Scientist: What surface of the target does this nanobody cover?

Colleague: A helical face and neighboring strand of the addiction module toxin RelE, from the Parcubacteria group. All structures and effects on binding here come from computation, not experiment.

Scientist: The target sequence is: MASVKWSGSALQDLEKLDKVIGKRIVEKVGWLEQNFFDIVPERLHRDLRDLYKLRVGDYRAVYSVNQGLIIIEKVGHRRDIYK

The starting nanobody is: EVQLVESGGGLVQPGGSLRLSCAASGFTLSSSDVIGWVRRAPGKGEELVARLILLVDATSYADSVKGRFTISADISKNTAYLQMNSLRVEDTAVYYCAKQSFYYFSLRFNADYWGQGTLVTVSS

The predicted pose of the binder on its target:
């Protein structure tokens, strides 16, 4: 079963977001944890191997995977997430 | 010394109310904490009855207590609470306060620190 860890950077990103949006992102990450082995992860960018994105409306959670550990690295609006 | 200390347990009649407190010492509760109340009844496993994700101000409750229990926290008092209303005999258990860092958040509550528990007995 996959586990999730949140980086300090992702935590700071969440603090800046509206609480309703933040809650939706946390809930979707919970879904990712539960379903990770049943899905095909979507790469963030072709040149950034080992980074994946989770879509939450207009927002994205960027994550990496290491030995069954999912690390949420960054959270942001889809227009800002590549910067 | 990092500690969580529960209080407010006791004997109460069915339909009654209790408020449990969980005082943190040796550390300061912060927005990066997830607070949980877990109960353990004789012959049953652990049950997470309430969880508060401080960062996003989100609460969740076990189906068995939903609508009757309310989790809250007052960071200025370094204390979390569980308000238990409309108590039933099946709520009898030792109640533990627990804390998890949001850094290790998952659907399963995996606490870093646990209190020693406070007994709640619901009986006529």
């Amino acid at each position: 079963m996959a586990s999730v860890k949140w980086s300090g950077s992702a935590l700071q990103d969440l603090e800046k977001l509206d609480k309703v949006i933040g809650k939706r992102i946390v809930e979707k990450v919970g879904w990712l944890e539960q379903n990770f082995f049943d899905i095909v992860p979507e790469r963030l960018h072709r040149d950034l191997r080992d980074l994946y994105k989770l879509r939450v409306g207009d927002y994205r959670a960027v994550y990496s995977v290491n030995q069954g550990l999912i690390i949420i690295e960054k959270v942001g609006h889809r227009r800002d997430i590549y910067k | 010394e990092v500690q969580l200390v529960e209080s407010g347990g006791g004997l109460v009649q069915p339909g009654g109310s209790l408020r449990l407190s969980c005082a943190a010492s040796g550390f300061t509760l912060s927005s990066s904490d997830v607070i949980g109340w877990v109960r353990r009844a004789p012959g049953k496993g652990e049950e997470l009855v309430a969880r508060l994700i401080l960062l996003v101000d989100a609460t969740s409750y076990a189906d068995s207590v939903k609508g009757r229990f309310t989790i809250s926290a007052d960071i200025s008092k370094n204390t979390a609470y569980l308000q238990m209303n409309s108590l039933r005999v099946e709520d009898t258990a030792v109640y533990y306060c627990a804390k998890q860092s949001f850094y290790y958040f998952s659907l399963r509550f995996n606490a870093d620190y646990w209190g020693q528990g406070t007994l709640v007995t619901v009986s006529s």

Numbering runs sequentially along each chain, without an antibody scheme. What does swapping the binder's tyrosine 103 to glutamine, in CDR3, do?

Colleague: Predicted binding is about the same, so the parent sequence, our best so far, stays. The side chain trades the target's Gly8 and Leu11 for Lys5, while the backbone keeps its hydrogen bond to Trp6.

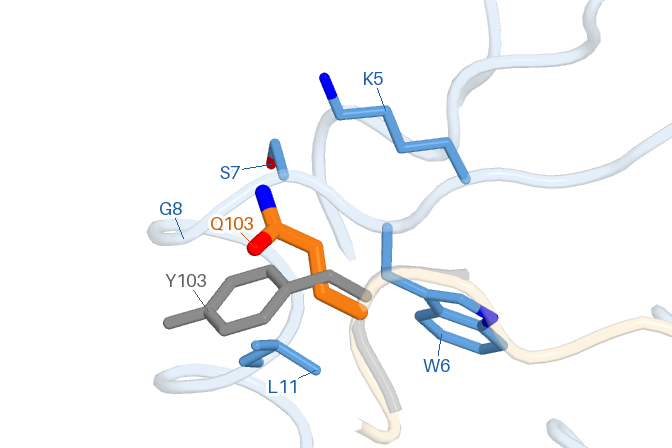
Tyrosine 103 (gray) to glutamine (orange), with target Lys5, Trp6, Gly8 and Leu11 in blue. Only one of the repeated predictions is pictured each time, with dashes for its possible hydrogen bonds; the text goes by what most predictions agree on, which may be fewer bonds.

Scientist: And arginine 108 to lysine, in the same loop?

Colleague: The predicted effect is neutral, and the swap is dropped. Arginine only grazes target Met1 and Glu33, and lysine makes no lasting contact, though binder Tyr103 gains contacts with target Lys5 and Trp6.

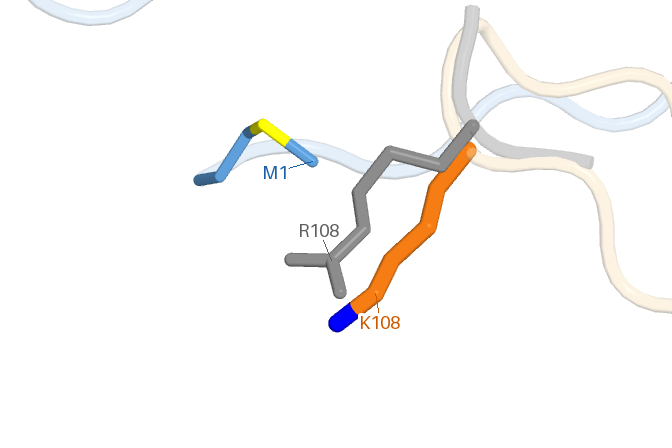
Arginine 108 to lysine, near target Met1.

Scientist: What about valine 56 to asparagine, in CDR2?

Colleague: That variant is predicted to bind more weakly. Valine rests against target Gly22, Lys23 and Val26. The variant's placement is uncertain, but a polar amide probably suits this helical patch poorly.

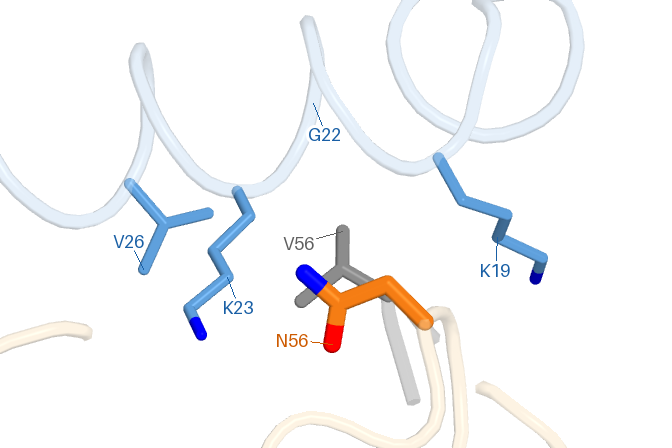
Valine 56 to asparagine, overlaid on the parent pose, with target Gly22, Lys23 and Val26.

Scientist: Suppose one step combines valine 56 to tryptophan, phenylalanine 102 to valine and leucine 107 to histidine.

Colleague: The predicted effect is strongly negative. Besides changing binder Val56, this replaces Phe102, which meets target Trp6, Leu11, Leu14 and Val26, and Leu107, which meets target Gly30 and Gln34. Nonpolar packing may suffer at all three sites, but there is no reliable structure, and the blame cannot be divided.

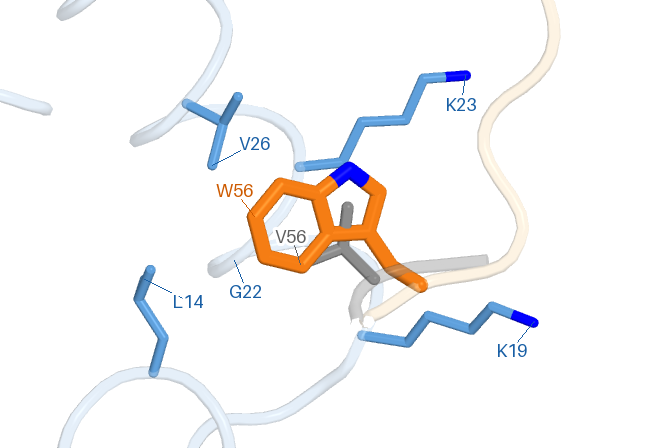
Valine 56 to tryptophan, with target Leu14, Gly22, Lys23 and Val26.

Scientist: How does tyrosine 103 to arginine fare?

Colleague: Predicted binding hardly moves, so tyrosine stays. Arginine keeps the backbone bond to target Trp6 and adds another hydrogen bond to that backbone, perhaps offset by bringing positive charge near target Lys5.

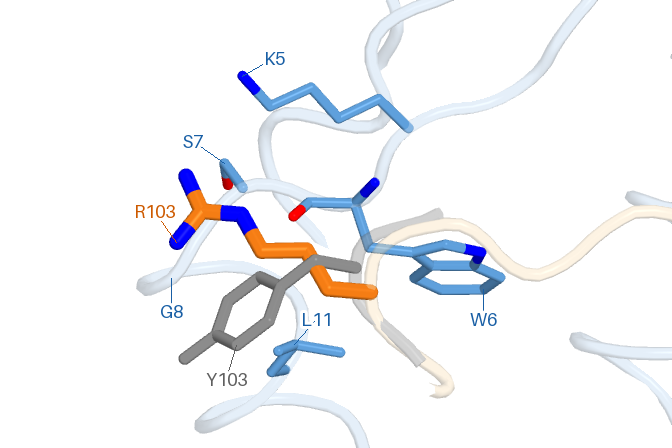
Tyrosine 103 to arginine, with target Lys5, Trp6 and Leu11.

Scientist: And leucine 55 to phenylalanine, in CDR2?

Colleague: Weaker binding is predicted. Leucine nestles against target Leu11, Leu14 and Glu15, with its backbone hydrogen-bonded to Lys19. The ring may be too bulky there, although its position is unresolved.

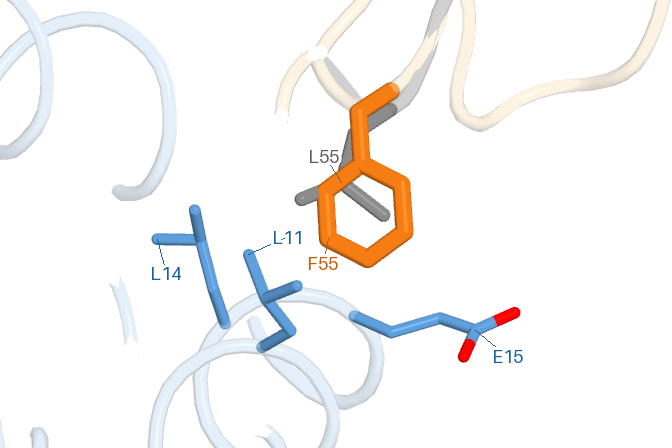
Leucine 55 to phenylalanine, with target Leu11, Leu14 and Glu15.

Scientist: What of leucine 55 to glutamate?

Colleague: It is predicted to bind much more weakly. The new contacts are unknown, but an acid would plausibly be unwelcome beside the target's two leucines and negatively charged Glu15.

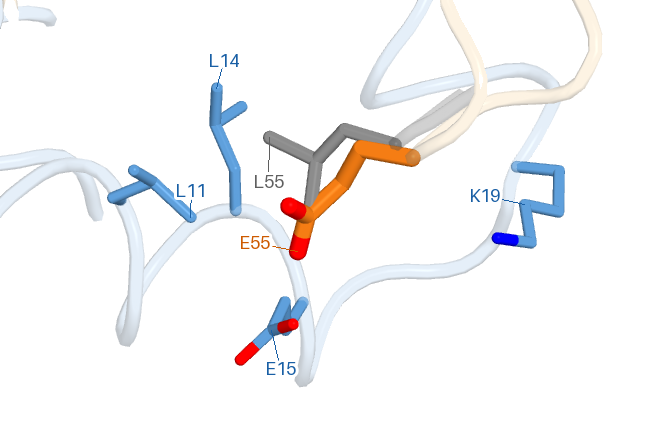
Leucine 55 to glutamate, overlaid on the parent pose, with target Leu11, Leu14, Glu15 and Lys19.

Scientist: Next door, what does leucine 54 to aspartate do?

Colleague: Its predicted effect is negative. Leucine merely brushes target Lys19, and the variant cannot be placed reliably, so the contacts don't explain the loss.

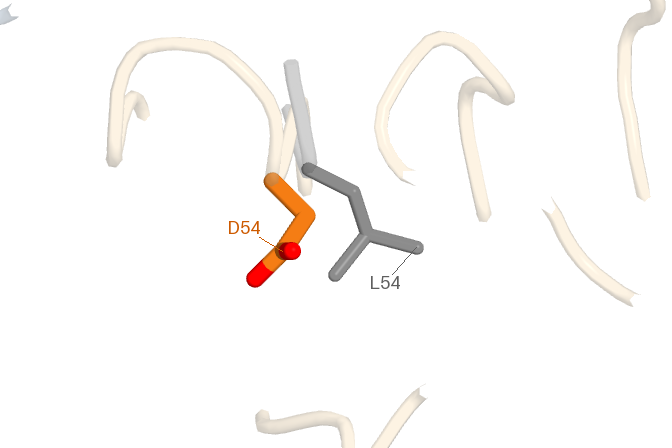
Leucine 54 to aspartate, with no target residue close enough to draw.

Scientist: And serine 106 to aspartate, in CDR3?

Colleague: This swap is predicted to weaken binding. Serine lies just within reach of target Glu33, so repulsion between two acids is possible, though no dependable structure confirms it.

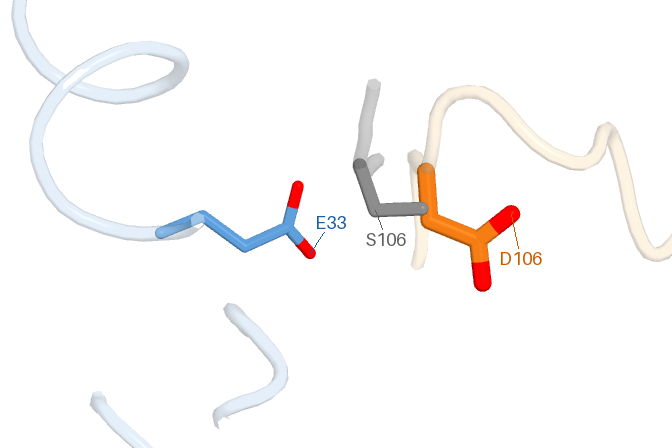
Serine 106 to aspartate, overlaid on the parent pose, with target Glu33.

Scientist: What happens with phenylalanine 102 to tyrosine?

Colleague: The nanobody is predicted to bind more weakly. Phenylalanine occupies the target's nonpolar patch of Trp6, Leu11, Leu14 and Val26. Tyrosine's arrangement is unclear, but burying its hydroxyl without a partner could be costly.

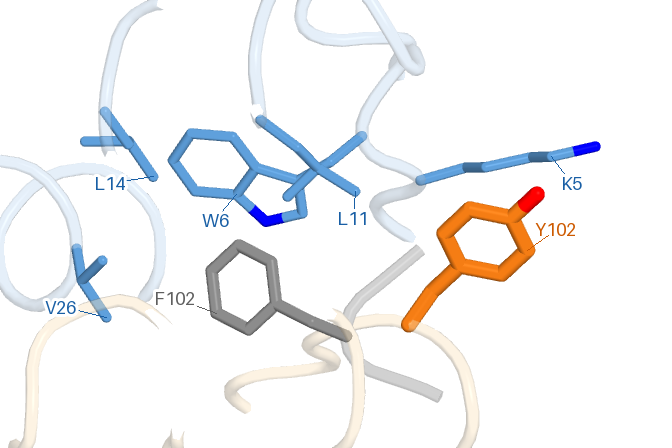
Phenylalanine 102 to tyrosine, with target Trp6, Leu11, Leu14 and Val26.

Scientist: How about tyrosine 103 to serine?

Colleague: Predicted binding is essentially unchanged, and the parent sequence stands. Contacts with target Gly8 and Leu11 vanish while the backbone bond to Trp6 survives, suggesting that this position works mainly through its backbone.

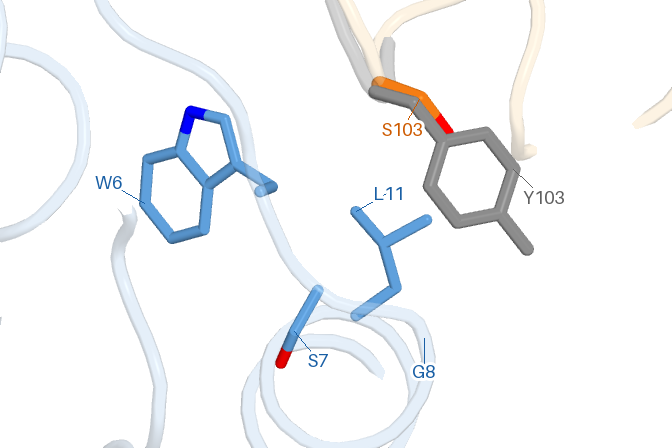
Tyrosine 103 to serine, with target Trp6, Gly8 and Leu11.

Scientist: And phenylalanine 102 to glutamine?

Colleague: The predicted effect is negative. No trustworthy arrangement emerges, but an amide is probably a poor substitute for the ring against the target's nonpolar side chains.

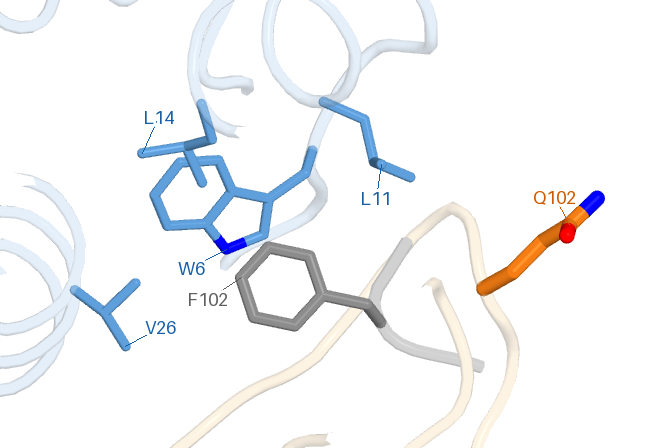
Phenylalanine 102 to glutamine, overlaid on the parent pose, with target Trp6, Leu11, Leu14 and Val26.

Scientist: What about leucine 54 to asparagine, leucine 55 to proline and tyrosine 103 to histidine together?

Colleague: That combination is predicted to bind more weakly, and its geometry is uncertain. Proline might distort the CDR2 backbone that bonds to target Lys19, but none of these swaps is tested alone.

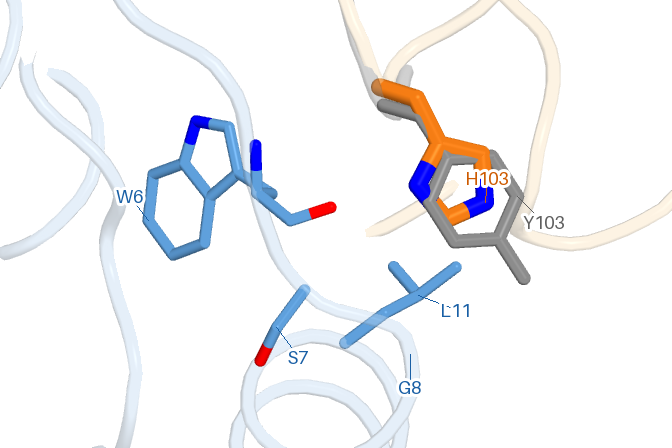
Tyrosine 103 to histidine, with target Trp6, Gly8 and Leu11.

Scientist: What does phenylalanine 102 to methionine do?

Colleague: It is predicted to bind more tightly and becomes the parent sequence. Methionine keeps target Trp6, Leu11 and Val26 but loses Leu14, while binder Ser106 gains a hydrogen bond to target Glu33. A flexible nonpolar chain may settle into this patch more comfortably than a rigid ring.

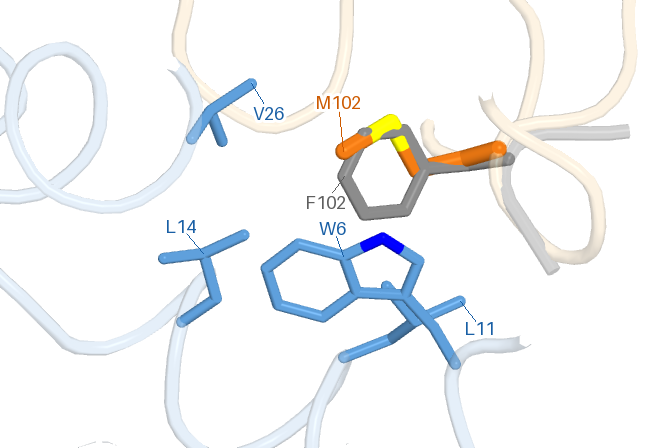
Phenylalanine 102 to methionine, with target Trp6, Leu11, Leu14 and Val26.

Scientist: And leucine 55 to isoleucine?

Colleague: The predicted effect is positive, so Ile55 joins Met102 in the parent sequence. With Met102 present, leucine touches target Leu14 and Glu15; isoleucine also reaches Leu11 and keeps the backbone bond to Lys19. Size and nonpolar character are preserved, so the different branching probably improves the fit.

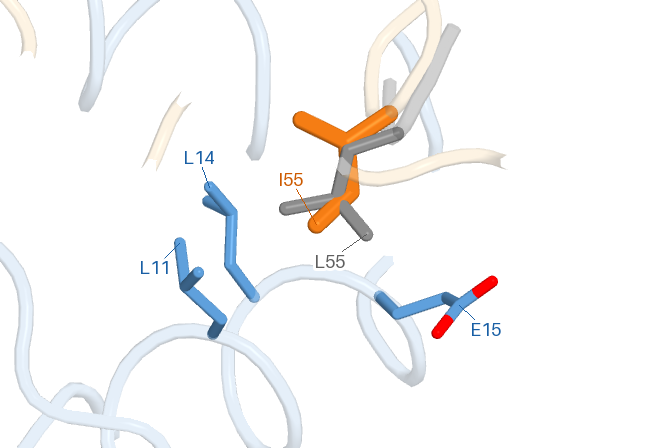
Leucine 55 to isoleucine, with target Leu11, Leu14 and Glu15.

Scientist: Suppose a step combines aspartate 57 to tryptophan, methionine 102 to aspartate and tyrosine 104 to methionine.

Colleague: Far weaker binding is predicted, and none is kept. In the parent sequence, Asp57 skims target Lys19, Tyr104 leans on target Lys5, and Met102 covers the nonpolar patch. Charge in that patch is a plausible cause, but the swaps are not separated and the new contacts are uncertain.

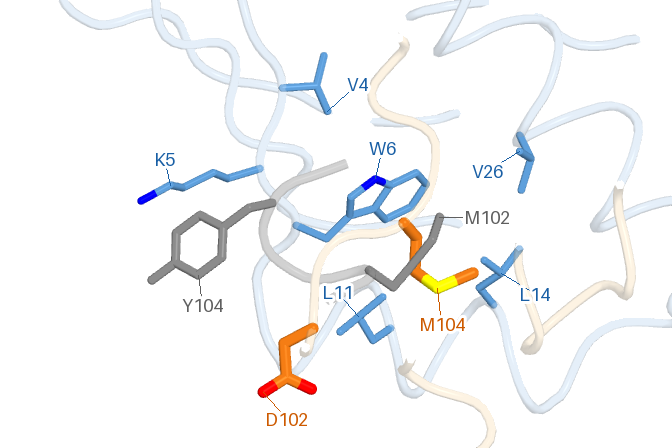
Methionine 102 to aspartate and tyrosine 104 to methionine, with target Lys5, Trp6, Leu11 and Val26.

Scientist: What about serine 32 to leucine in CDR1, with tyrosine 103 to arginine and leucine 107 to serine?

Colleague: This variant is predicted to bind more tightly, and all three are kept. Leu32 reaches target Leu11, where serine has no stable contact. Arg103 trades target Leu11 for Lys5 and retains the backbone bond to Trp6. Ser107, like leucine, touches target Gly30 and bonds to Glu33, but it hydrogen-bonds to Gln34 instead of resting against it.

Nearby, binder Phe105 gains a backbone hydrogen bond to target Trp6, and binder Ser106 settles against target Val4 and Glu33. Arg103 alone is neutral in the earlier parent sequence, which hints at the other two swaps without proving either responsible.

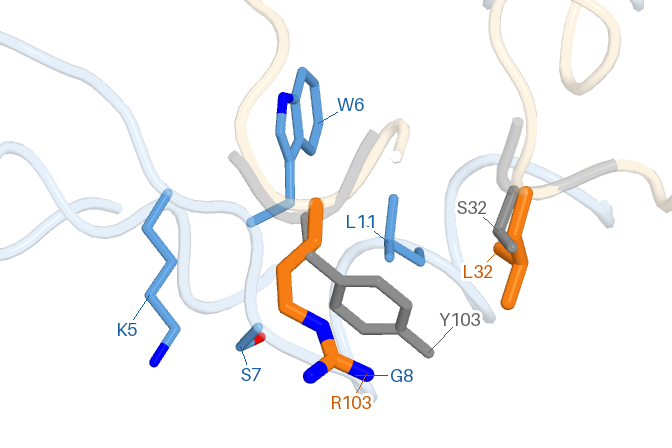
Tyrosine 103 to arginine and serine 32 to leucine, with target Lys5, Trp6 and Leu11.

Scientist: Which design ranks highest overall?

Colleague: The one carrying Leu32, Ile55, Met102, Arg103 and Ser107, which is predicted to bind far more tightly than the start. Its sequence is: EVQLVESGGGLVQPGGSLRLSCAASGFTLSSLDVIGWVRRAPGKGEELVARLILIVDATSYADSVKGRFTISADISKNTAYLQMNSLRVEDTAVYYCAKQSMRYFSSRFNADYWGQGTLVTVSS

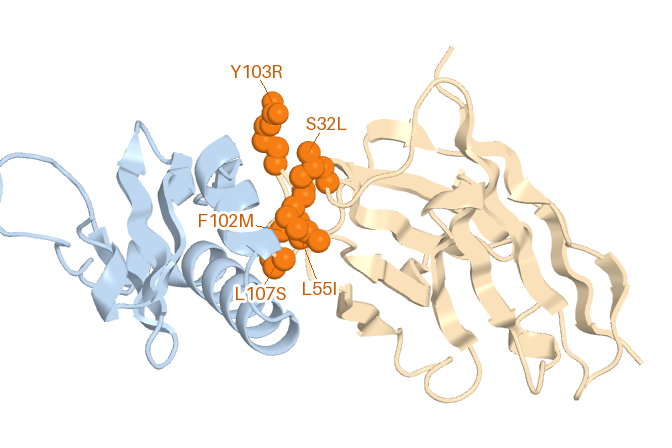
The final complex, with the target pale blue, the binder pale orange and side chains that differ from the start as orange spheres.

Scientist: So what does this target want from a binder?

Colleague: The predictions favor moderately sized nonpolar side chains over the target's Trp6, Leu11, Leu14 and Val26: methionine at binder position 102, isoleucine at 55 and valine at 56. Binder positions 103 and 105 hold target Trp6 through backbone hydrogen bonds, and 103 accepts varied side chains. Around this core, binder serines 31, 106 and 107 hydrogen-bond to target Glu15, Glu33 and Gln34, although Ser107 and the nonpolar Leu32 are supported only in combination.

The predictions disfavor polar groups at 56 and 102, an aromatic ring at 55, and acids at 54, 106 and especially 55.